Target, a bacterial VRR-NUC domain protein: MKEKDIQNEIRLALNPYAVVFRINVGSFMSETGRMVSTGVPKGFSDLFGVRKSDGRAVFIEVKNEKGKTSKYQDNFLKQMKKAGAIVGVARSGDEAIDIVKANI

Starting design, a 73-residue minibinder: QEEAKEFLRALGRELKEALKPDKDEAFKKFLIKRVKKIVASLIKKGPKSPMEALILFMKALRKSVRKFKKARQ

A model of the two together, with the target as the first chain:
């Protein structure tokens, strides 16, 4: 199962709980080349969202069955968790829901 | 730094564009307005790095959403 399909599954599964974006900050930079100076933080997660209940940021690193997080992705999530964000690594919609609901 | 400002500009554009099609949800309309104001404010503040800019942005947005939710209870 391709990682993009899992990203779409997770984005749909999270709709009741968060406004979620497949953020294009990195893709926008790569597509235009004009945004090379933005300096997207290393390890920035595939999905960024805002939890509807309280406005906490949500960062979900999406992996397929074979995928592993890099040290940059792990460090980014650690820093975001310290800053008060909801963070996690998810391989399915159900895992993503568990992550977002863990601090209800 | 200039990198942090460009990151904030890109973030603001992406979030505003992603929220535009949702005409019927008061929460998303609120987010569009707040994202614009928060990005402008943080660019003026001049955060030192994109990571600092992101942390300041998410904290400011969280505070705004909490006020929005309380005002509607």
């Amino acid at each position: 199962m391709k990682e993009k399909d899992i990203q779409n599954e997770i984005r749909l599964a999270l709709n009741p709980y968060a406004v979620v974006f497949r953020i294009n900050v990195g893709s926008f930079m790569s597509e235009t080349g004009r945004m090379v100076s933005t300096g997207v933080p290393k390890g920035f997660s595939d999905l960024f969202g805002v939890r509807k209940s309280d406005g906490r940021a949500v960062f979900i690193e999406v992996k397929n069955e074979k995928g592993k997080t890099s040290k940059y992705q792990d460090n980014f999530l650690k820093q975001m968790k310290k800053a008060g964000a909801i963070v996690g690594v998810a391989r399915s919609g159900d895992e993503a829901i568990d992550i977002v609901k863990a601090n209800i | 730094q200039e990198e942090a400002k460009e990151f904030l500009r890109a973030l603001g554009r992406e979030l505003k564009e992603a929220l535009k099609p949702d005409k019927d949800e008061a929460f998303k309309k609120f987010l569009i307005k707040r994202v614009k104001k928060i990005v402008a404010s943080l660019i003026k503040k001049g955060p030192k790095s994109p990571m600092e800019a992101l942390i300041l942005f998410m904290k400011a947005l969280r505070k705004s959403v909490r006020k929005f939710k309380k005002a509607r209870q």

The site is a largely hydrophobic face of the target. Its strands supply V19, F21, F48, V50, A57 and F59, and a helix adds F76, M80 and A83. Loops carry G39 to P41, F44 and the charged K52 and D54. The binder docks mainly through helices 1 and 3, with a few contacts from helix 2.

All structures and binding outcomes here are computed predictions, not measurements. Each variant mutates the best design so far and is compared with it.

## Variant 1: E6M and L54F

Problem: Binder E6 grazes target S37 and T38, while L54 packs against target F44, F59, F76 and M80. Do E6M and L54F give the target a stronger predicted partner?

Solution: No, a weaker one, so the starting design stays. M6 reaches target F28, and F54 trades target F76 for F48, but binder F7 and P50 lose target P41. The ring may crowd a pocket suited to leucine, though either mutation could be responsible.

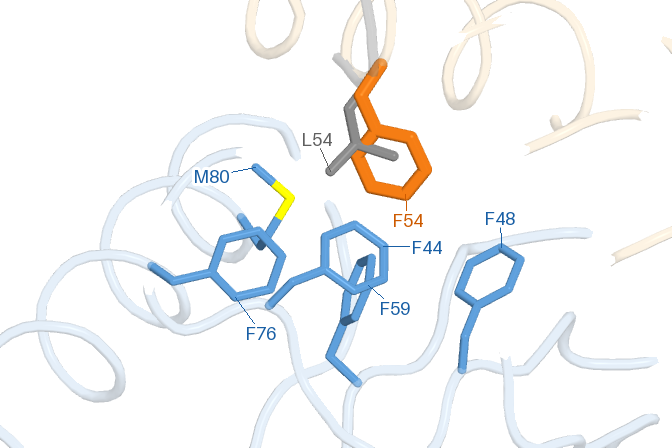
L54F near target F44, F48, F59, F76 and M80, with the old side chain gray, the new one orange and target residues blue. Dashes in these pictures mark polar contacts in a single prediction; the text follows the consensus of the predictions, so the two can differ.

## Variant 2: V65I

Problem: V65, in binder helix 3, rests on target D54 and G55. Would you expect V65I to loosen the modelled hold?

Solution: No, the predicted hold is about the same, and valine stays. I65 keeps target G55 and exchanges D54 for V50, apparently an even trade.

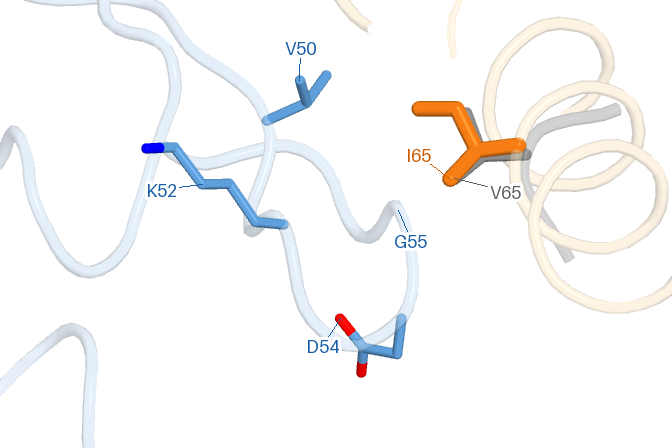
V65I beside target V50, D54 and G55.

## Variant 3: M58I

Problem: M58, in binder helix 3, contacts target A57, A83 and A85. Does M58I strengthen predicted binding?

Solution: Yes, it does, and M58I is carried forward. I58 packs against target A57 and F59. A compact, branched side chain may fit these strand residues better than flexible methionine, even though binder F7 loses target V25 and L61 loses target V50.

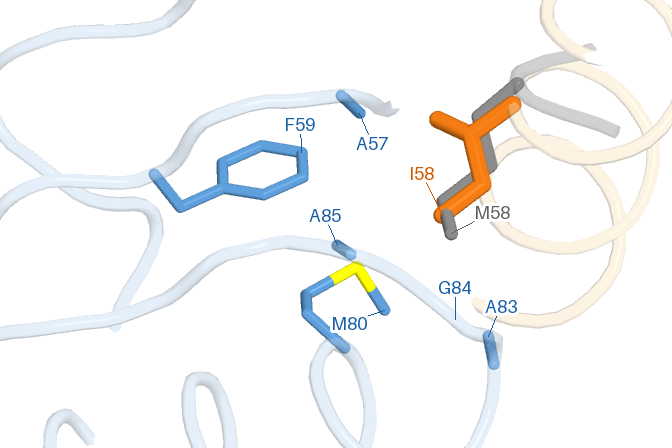
M58I among target A57, F59, A83 and A85.

## Variant 4: R66Q

Problem: R66, in binder helix 3, only brushes target D54. What happens to predicted binding with R66Q?

Solution: It stays put, and arginine remains. Q66 brushes the same target aspartate, suggesting that the positive charge does little here.

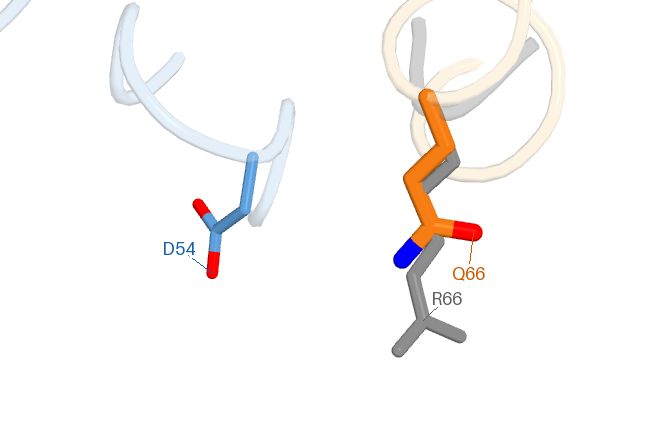
R66Q next to target D54.

## Variant 5: L19R and F27L

Problem: L19, in binder helix 1, touches target F21, and F27, in helix 2, touches target V19 and K52. Are L19R and F27L expected to enhance or reduce affinity?

Solution: Neither is expected, and the pair is set aside. L27 keeps both contacts, so a ring seems unnecessary. R19 has no steady partner, but new contacts may compensate: binder L31 reaches target F21, and E14 hydrogen-bonds to target S27.

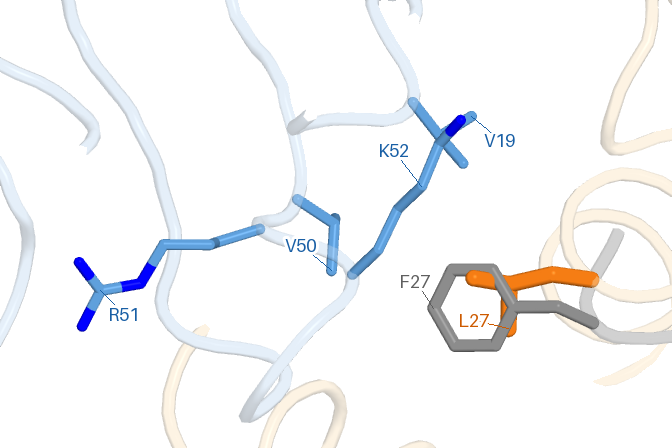
F27L beside target V19 and K52.

## Variant 6: E25G and L54H

Problem: E25, in binder helix 2, forms a salt bridge with target K52, and L54 sits among target F44, F59, F76 and M80. Do E25G and L54H make a stronger predicted partner?

Solution: No, a much weaker one, and both are dropped. G25 loses the bridge and may destabilize its helix. H54 keeps leucine's neighbours but puts polar nitrogens in an oily pocket. Either change could be costly.

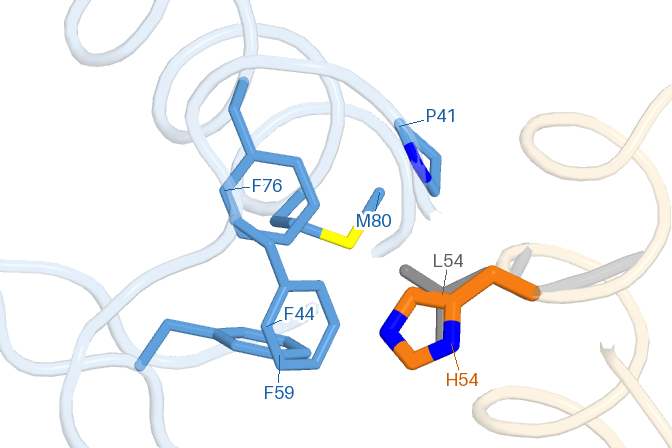
L54H among target F44, F59, F76 and M80.

## Variant 7: A10M and L19V

Problem: In binder helix 1, A10 contacts target F28 and L19 contacts target F21. Would you expect A10M and L19V to loosen the hold?

Solution: No, the modelled hold hardly changes, and neither is kept. M10 contacts target I23 instead, while V19 only skims target V19 and F21. Both positions seem tolerant, although a gain could be masking a loss.

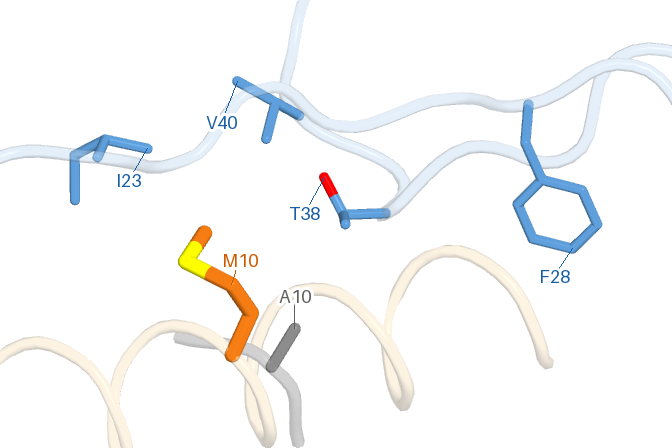
A10M near target I23 and F28.

## Variant 8: P50K

Problem: P50, in binder helix 3, lies against target G39 and P41. Does P50K strengthen predicted binding?

Solution: No, it stays about the same, so proline remains. K50 still touches target P41 and hydrogen-bonds to the backbone of target G39. Such a bond probably gains little where water competes for it.

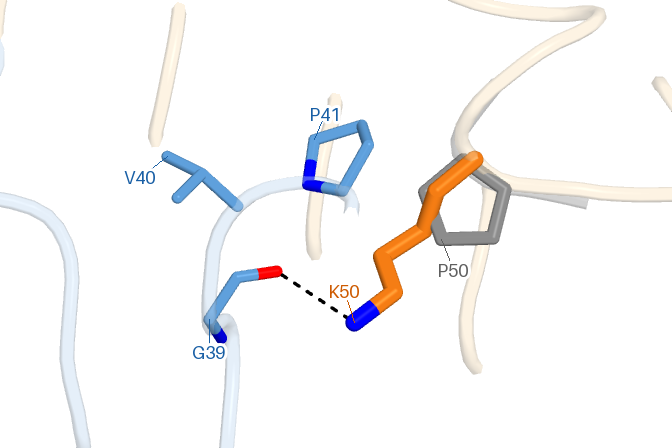
P50K beside target G39 and P41.

## Variant 9: P21G and K69R

Problem: P21, in binder helix 1, has no steady target contact. K69, in helix 3, hydrogen-bonds to the backbone of target K52 and touches S53. What happens to predicted binding with P21G and K69R?

Solution: It increases, and both are carried forward. R69 keeps the hydrogen bond, and G21 makes no steady contact. Helix 1 repacks: L11 gains target F48, E14 gains target F21, and L15 moves from target F48 to V50, while L19 loses target F21. Glycine may let the helix settle differently, but this pair cannot assign credit.

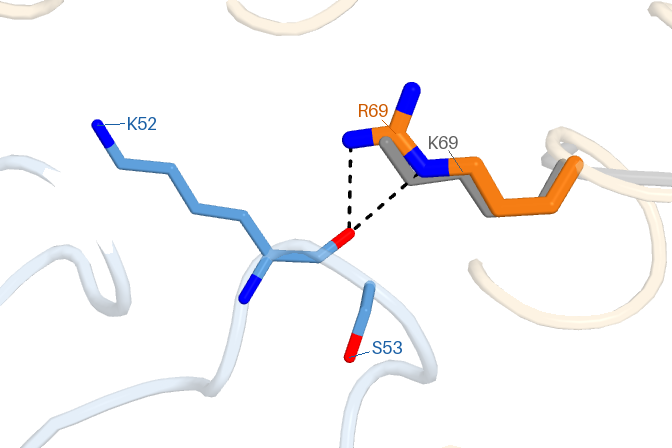
K69R beside target K52 and S53.

## Variant 10: L11N and L31M

Problem: L11, in binder helix 1, packs against target I23 and F48, while L31, in helix 2, has no steady target contact. Are L11N and L31M expected to enhance or reduce affinity?

Solution: They are expected to reduce it, and both are dropped. N11 keeps the same neighbours, and M31 stays off the interface. A polar amide against hydrophobic side chains is the likelier cause, though it is not isolated.

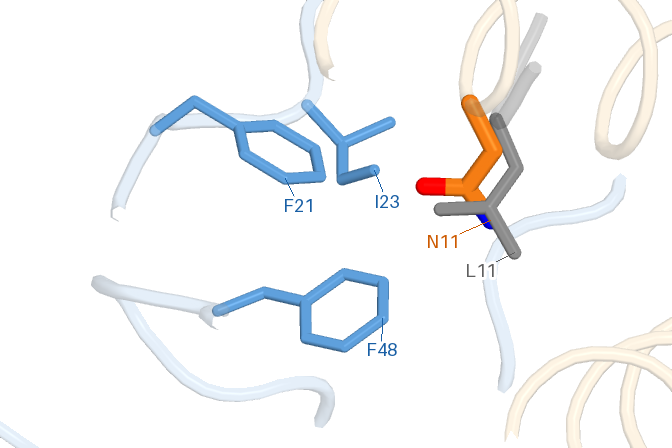
L11N near target F21, I23 and F48.

## Variant 11: V65L

Problem: Binder V65 lies against target D54 and G55. Does V65L give the target a stronger predicted partner?

Solution: No, a weaker one, so valine stays. L65 retains only target G55. Valine and the tolerated isoleucine both branch next to the backbone, and that shape may suit this loop better than leucine's more distant branch.

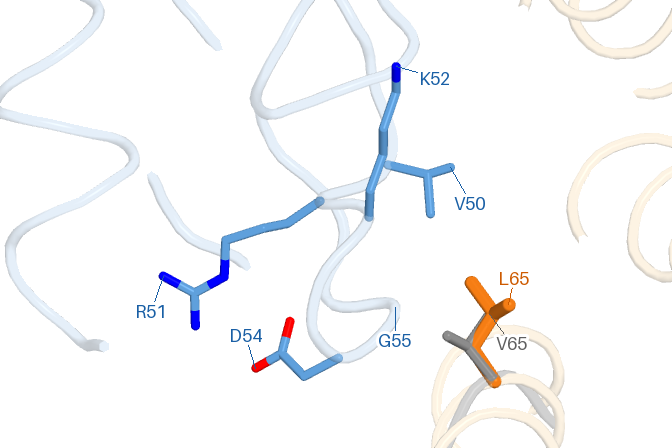
V65L near target V50, D54 and G55.

## Variant 12: L11F and L15V

Problem: In binder helix 1, L11 contacts target I23 and F48, and L15 contacts target F21 and V50. Would you expect L11F and L15V to loosen the hold?

Solution: Yes, the predicted hold loosens, and both leucines stay. F11 adds target F44, which binder F7 loses, and V15 exchanges target V50 for F48. Both replacements are hydrophobic, so shape is the likely problem, at either position or both.

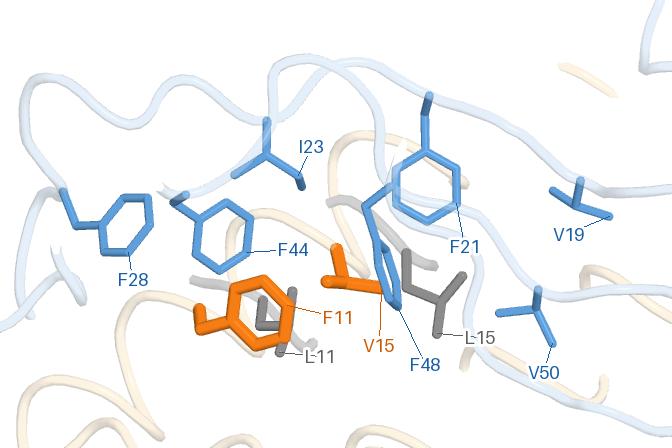
L11F and L15V among target F21, I23, F44, F48 and V50.

## Variant 13: E14K and D22E

Problem: E14, in binder helix 1, rests on target F21, and D22, in the following loop, forms a salt bridge with target K52. Do E14K and D22E strengthen predicted binding?

Solution: Yes, and both are carried forward. K14 stays on target F21, while E22 keeps the bridge and also packs against target K52. Binder L11 gains target F21, and L61 regains target V50. Lysine may suit the aromatic ring, and glutamate's extra reach may help, but their shares are unknown.

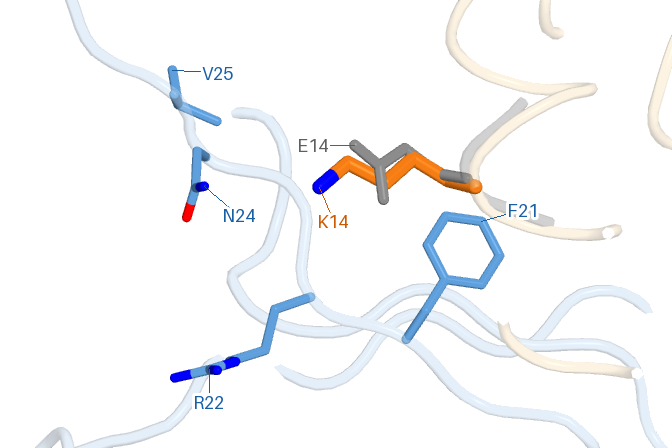
E14K near target F21, R22 and N24.

## Variant 14: L15V and L61P

Problem: Binder L15 touches target F21 and V50, and L61, in helix 3, meets the same V50. What happens to predicted binding with L15V and L61P?

Solution: It falls sharply, and both are dropped. V15 keeps only target F21, and P61 has no steady contact, so both lose target V50. Proline probably also distorts helix 3, as it cannot donate a backbone hydrogen bond. L15V may share the blame.

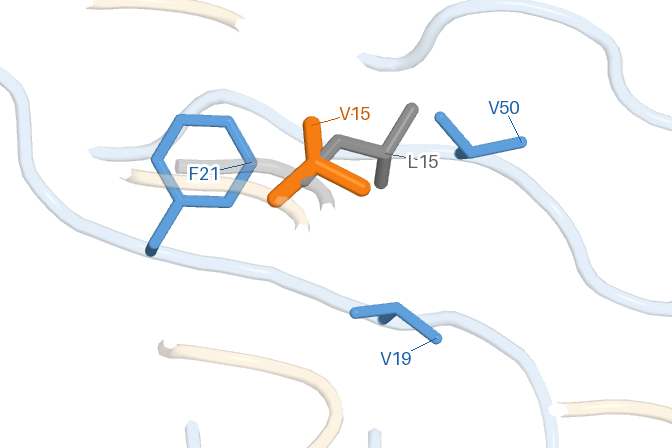
L15V beside target V19, F21 and V50.

## Variant 15: L61E

Problem: Binder L61 packs against target V50. Is L61E expected to enhance or reduce affinity?

Solution: It is expected to reduce it greatly, so leucine stays. E61 merely grazes target G55 and A57, the binder shifts, and helix 1 loses some packing on target F21 and V50. The L61 contact comes and goes in other variants, so the larger cost is probably placing a charge in hydrophobic surroundings.

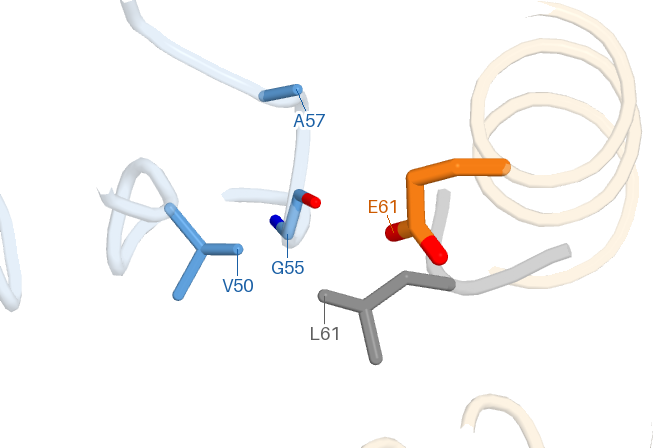
L61E near target V50, G55 and A57.

## Variant 16: E3N and R62S

Problem: E3, in binder helix 1, touches target G39. R62, in helix 3, packs against target G55 and R56, close to the latter's positive charge. Do E3N and R62S make a stronger predicted partner?

Solution: No, an equivalent one, and neither is kept. N3 has no steady contact, and S62 only skims target D54, G55 and R56. Relief from charge repulsion may offset the lost packing.

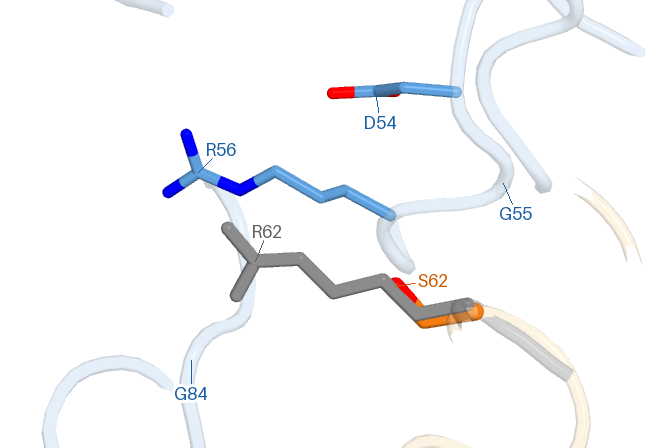
R62S near target D54, G55 and R56.

## Variant 17: P50K

Problem: Binder P50 still contacts target G39 and P41. Would you expect P50K to loosen the hold now that other positions have changed?

Solution: No, the modelled hold is again about the same, and proline stays. K50 touches both residues and hydrogen-bonds to the backbone of target G39, while some packing elsewhere is lost. Either side chain seems to serve.

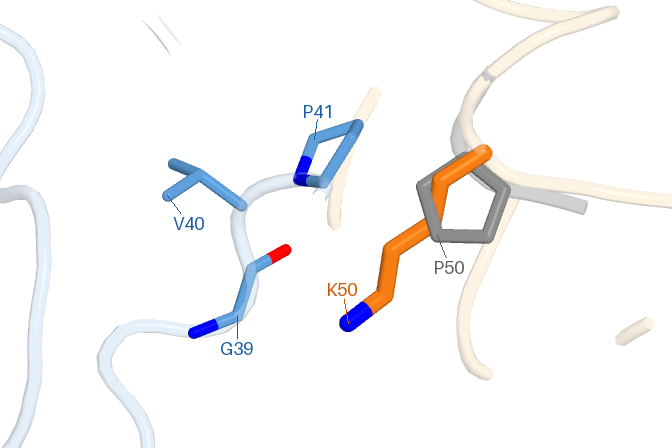
P50K beside target G39, V40 and P41.

## Variant 18: L11W and K14V

Problem: Binder L11 now packs against target F21, I23 and F48, and K14 shares that F21. Do L11W and K14V strengthen predicted binding?

Solution: No, it gets far weaker, and both are dropped. W11 gains target F28 and F44, V14 only brushes target I23 and E31, and both leave target F21. Binder L15 also loses target V50. Tryptophan may wedge helix 1 out of place, though short valine could contribute.

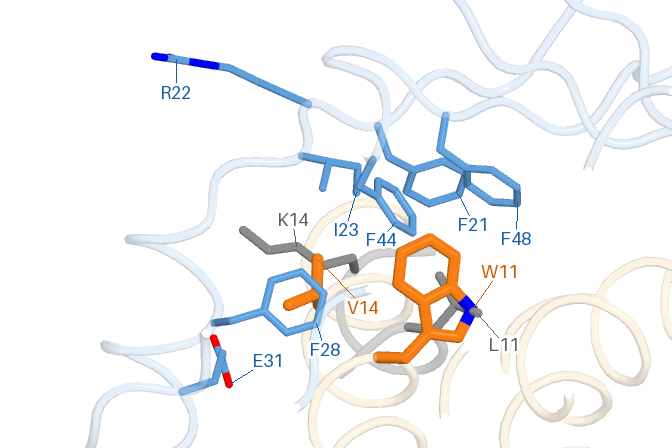
L11W and K14V among target F21, I23, F28, F44 and F48.

## Variant 19: E6D and R69K

Problem: Binder E6 grazes target S37 and T38, and R69 hydrogen-bonds to the backbone of target K52. What happens to predicted binding with E6D and R69K?

Solution: It stays put, and neither is kept. D6 has no steady contact, while K69 preserves the bond and touches target S53. Since lysine seems to serve equally well, P21G may explain the gain in variant 9, although neither variant tests a lone mutation.

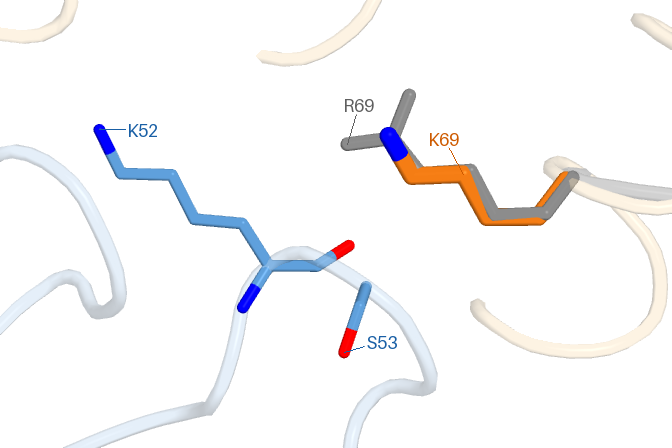
R69K beside target K52 and S53.

## The resulting design

The best design overall is variant 13, which carries E14K, P21G, D22E, M58I and K69R. Its modelled interface is confident, and it is predicted to bind far better than the starting design.

Final sequence: QEEAKEFLRALGRKLKEALKGEKDEAFKKFLIKRVKKIVASLIKKGPKSPMEALILFIKALRKSVRKFRKARQ

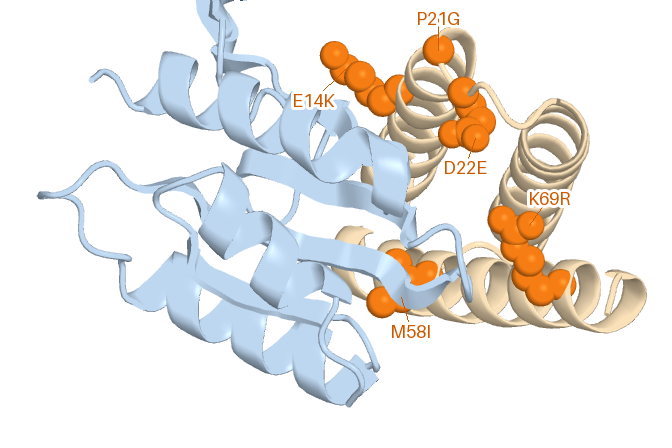
The final complex, with the target pale blue, the binder pale orange and side chains that differ from the start as orange spheres.

## What this target wants

The predictions favor medium-sized aliphatic side chains in the centre. Binder L11 and L15 cover target F21, I23, F48 and V50. Binder L54 fills the pocket of target F44, F59, F76 and M80, and I58 lies against target F48 and A57. Binder F7, M51, I55 and F57 extend this surface, but are never mutated here.

Single mutations give the clearest guidance: the predictions favor isoleucine over methionine at binder position 58, leucine over glutamate at 61, and valine or isoleucine over leucine at 65.

At the rim, they favor lysine at binder position 14, against target F21, together with glutamate at 22, bridging to target K52. Lysine or arginine at 69 can bond to that residue's backbone, and glycine at 21 may help indirectly. Binder positions 3, 10, 19, 27, 50, 62 and 66 appear tolerant of the changes tried.

Paired mutations suggest avoiding polar or aromatic replacements at binder positions 11 and 54, valine at 15 and proline at 61. Against this target, the predictions reward a side chain's fit more than its size or the number of residues it reaches.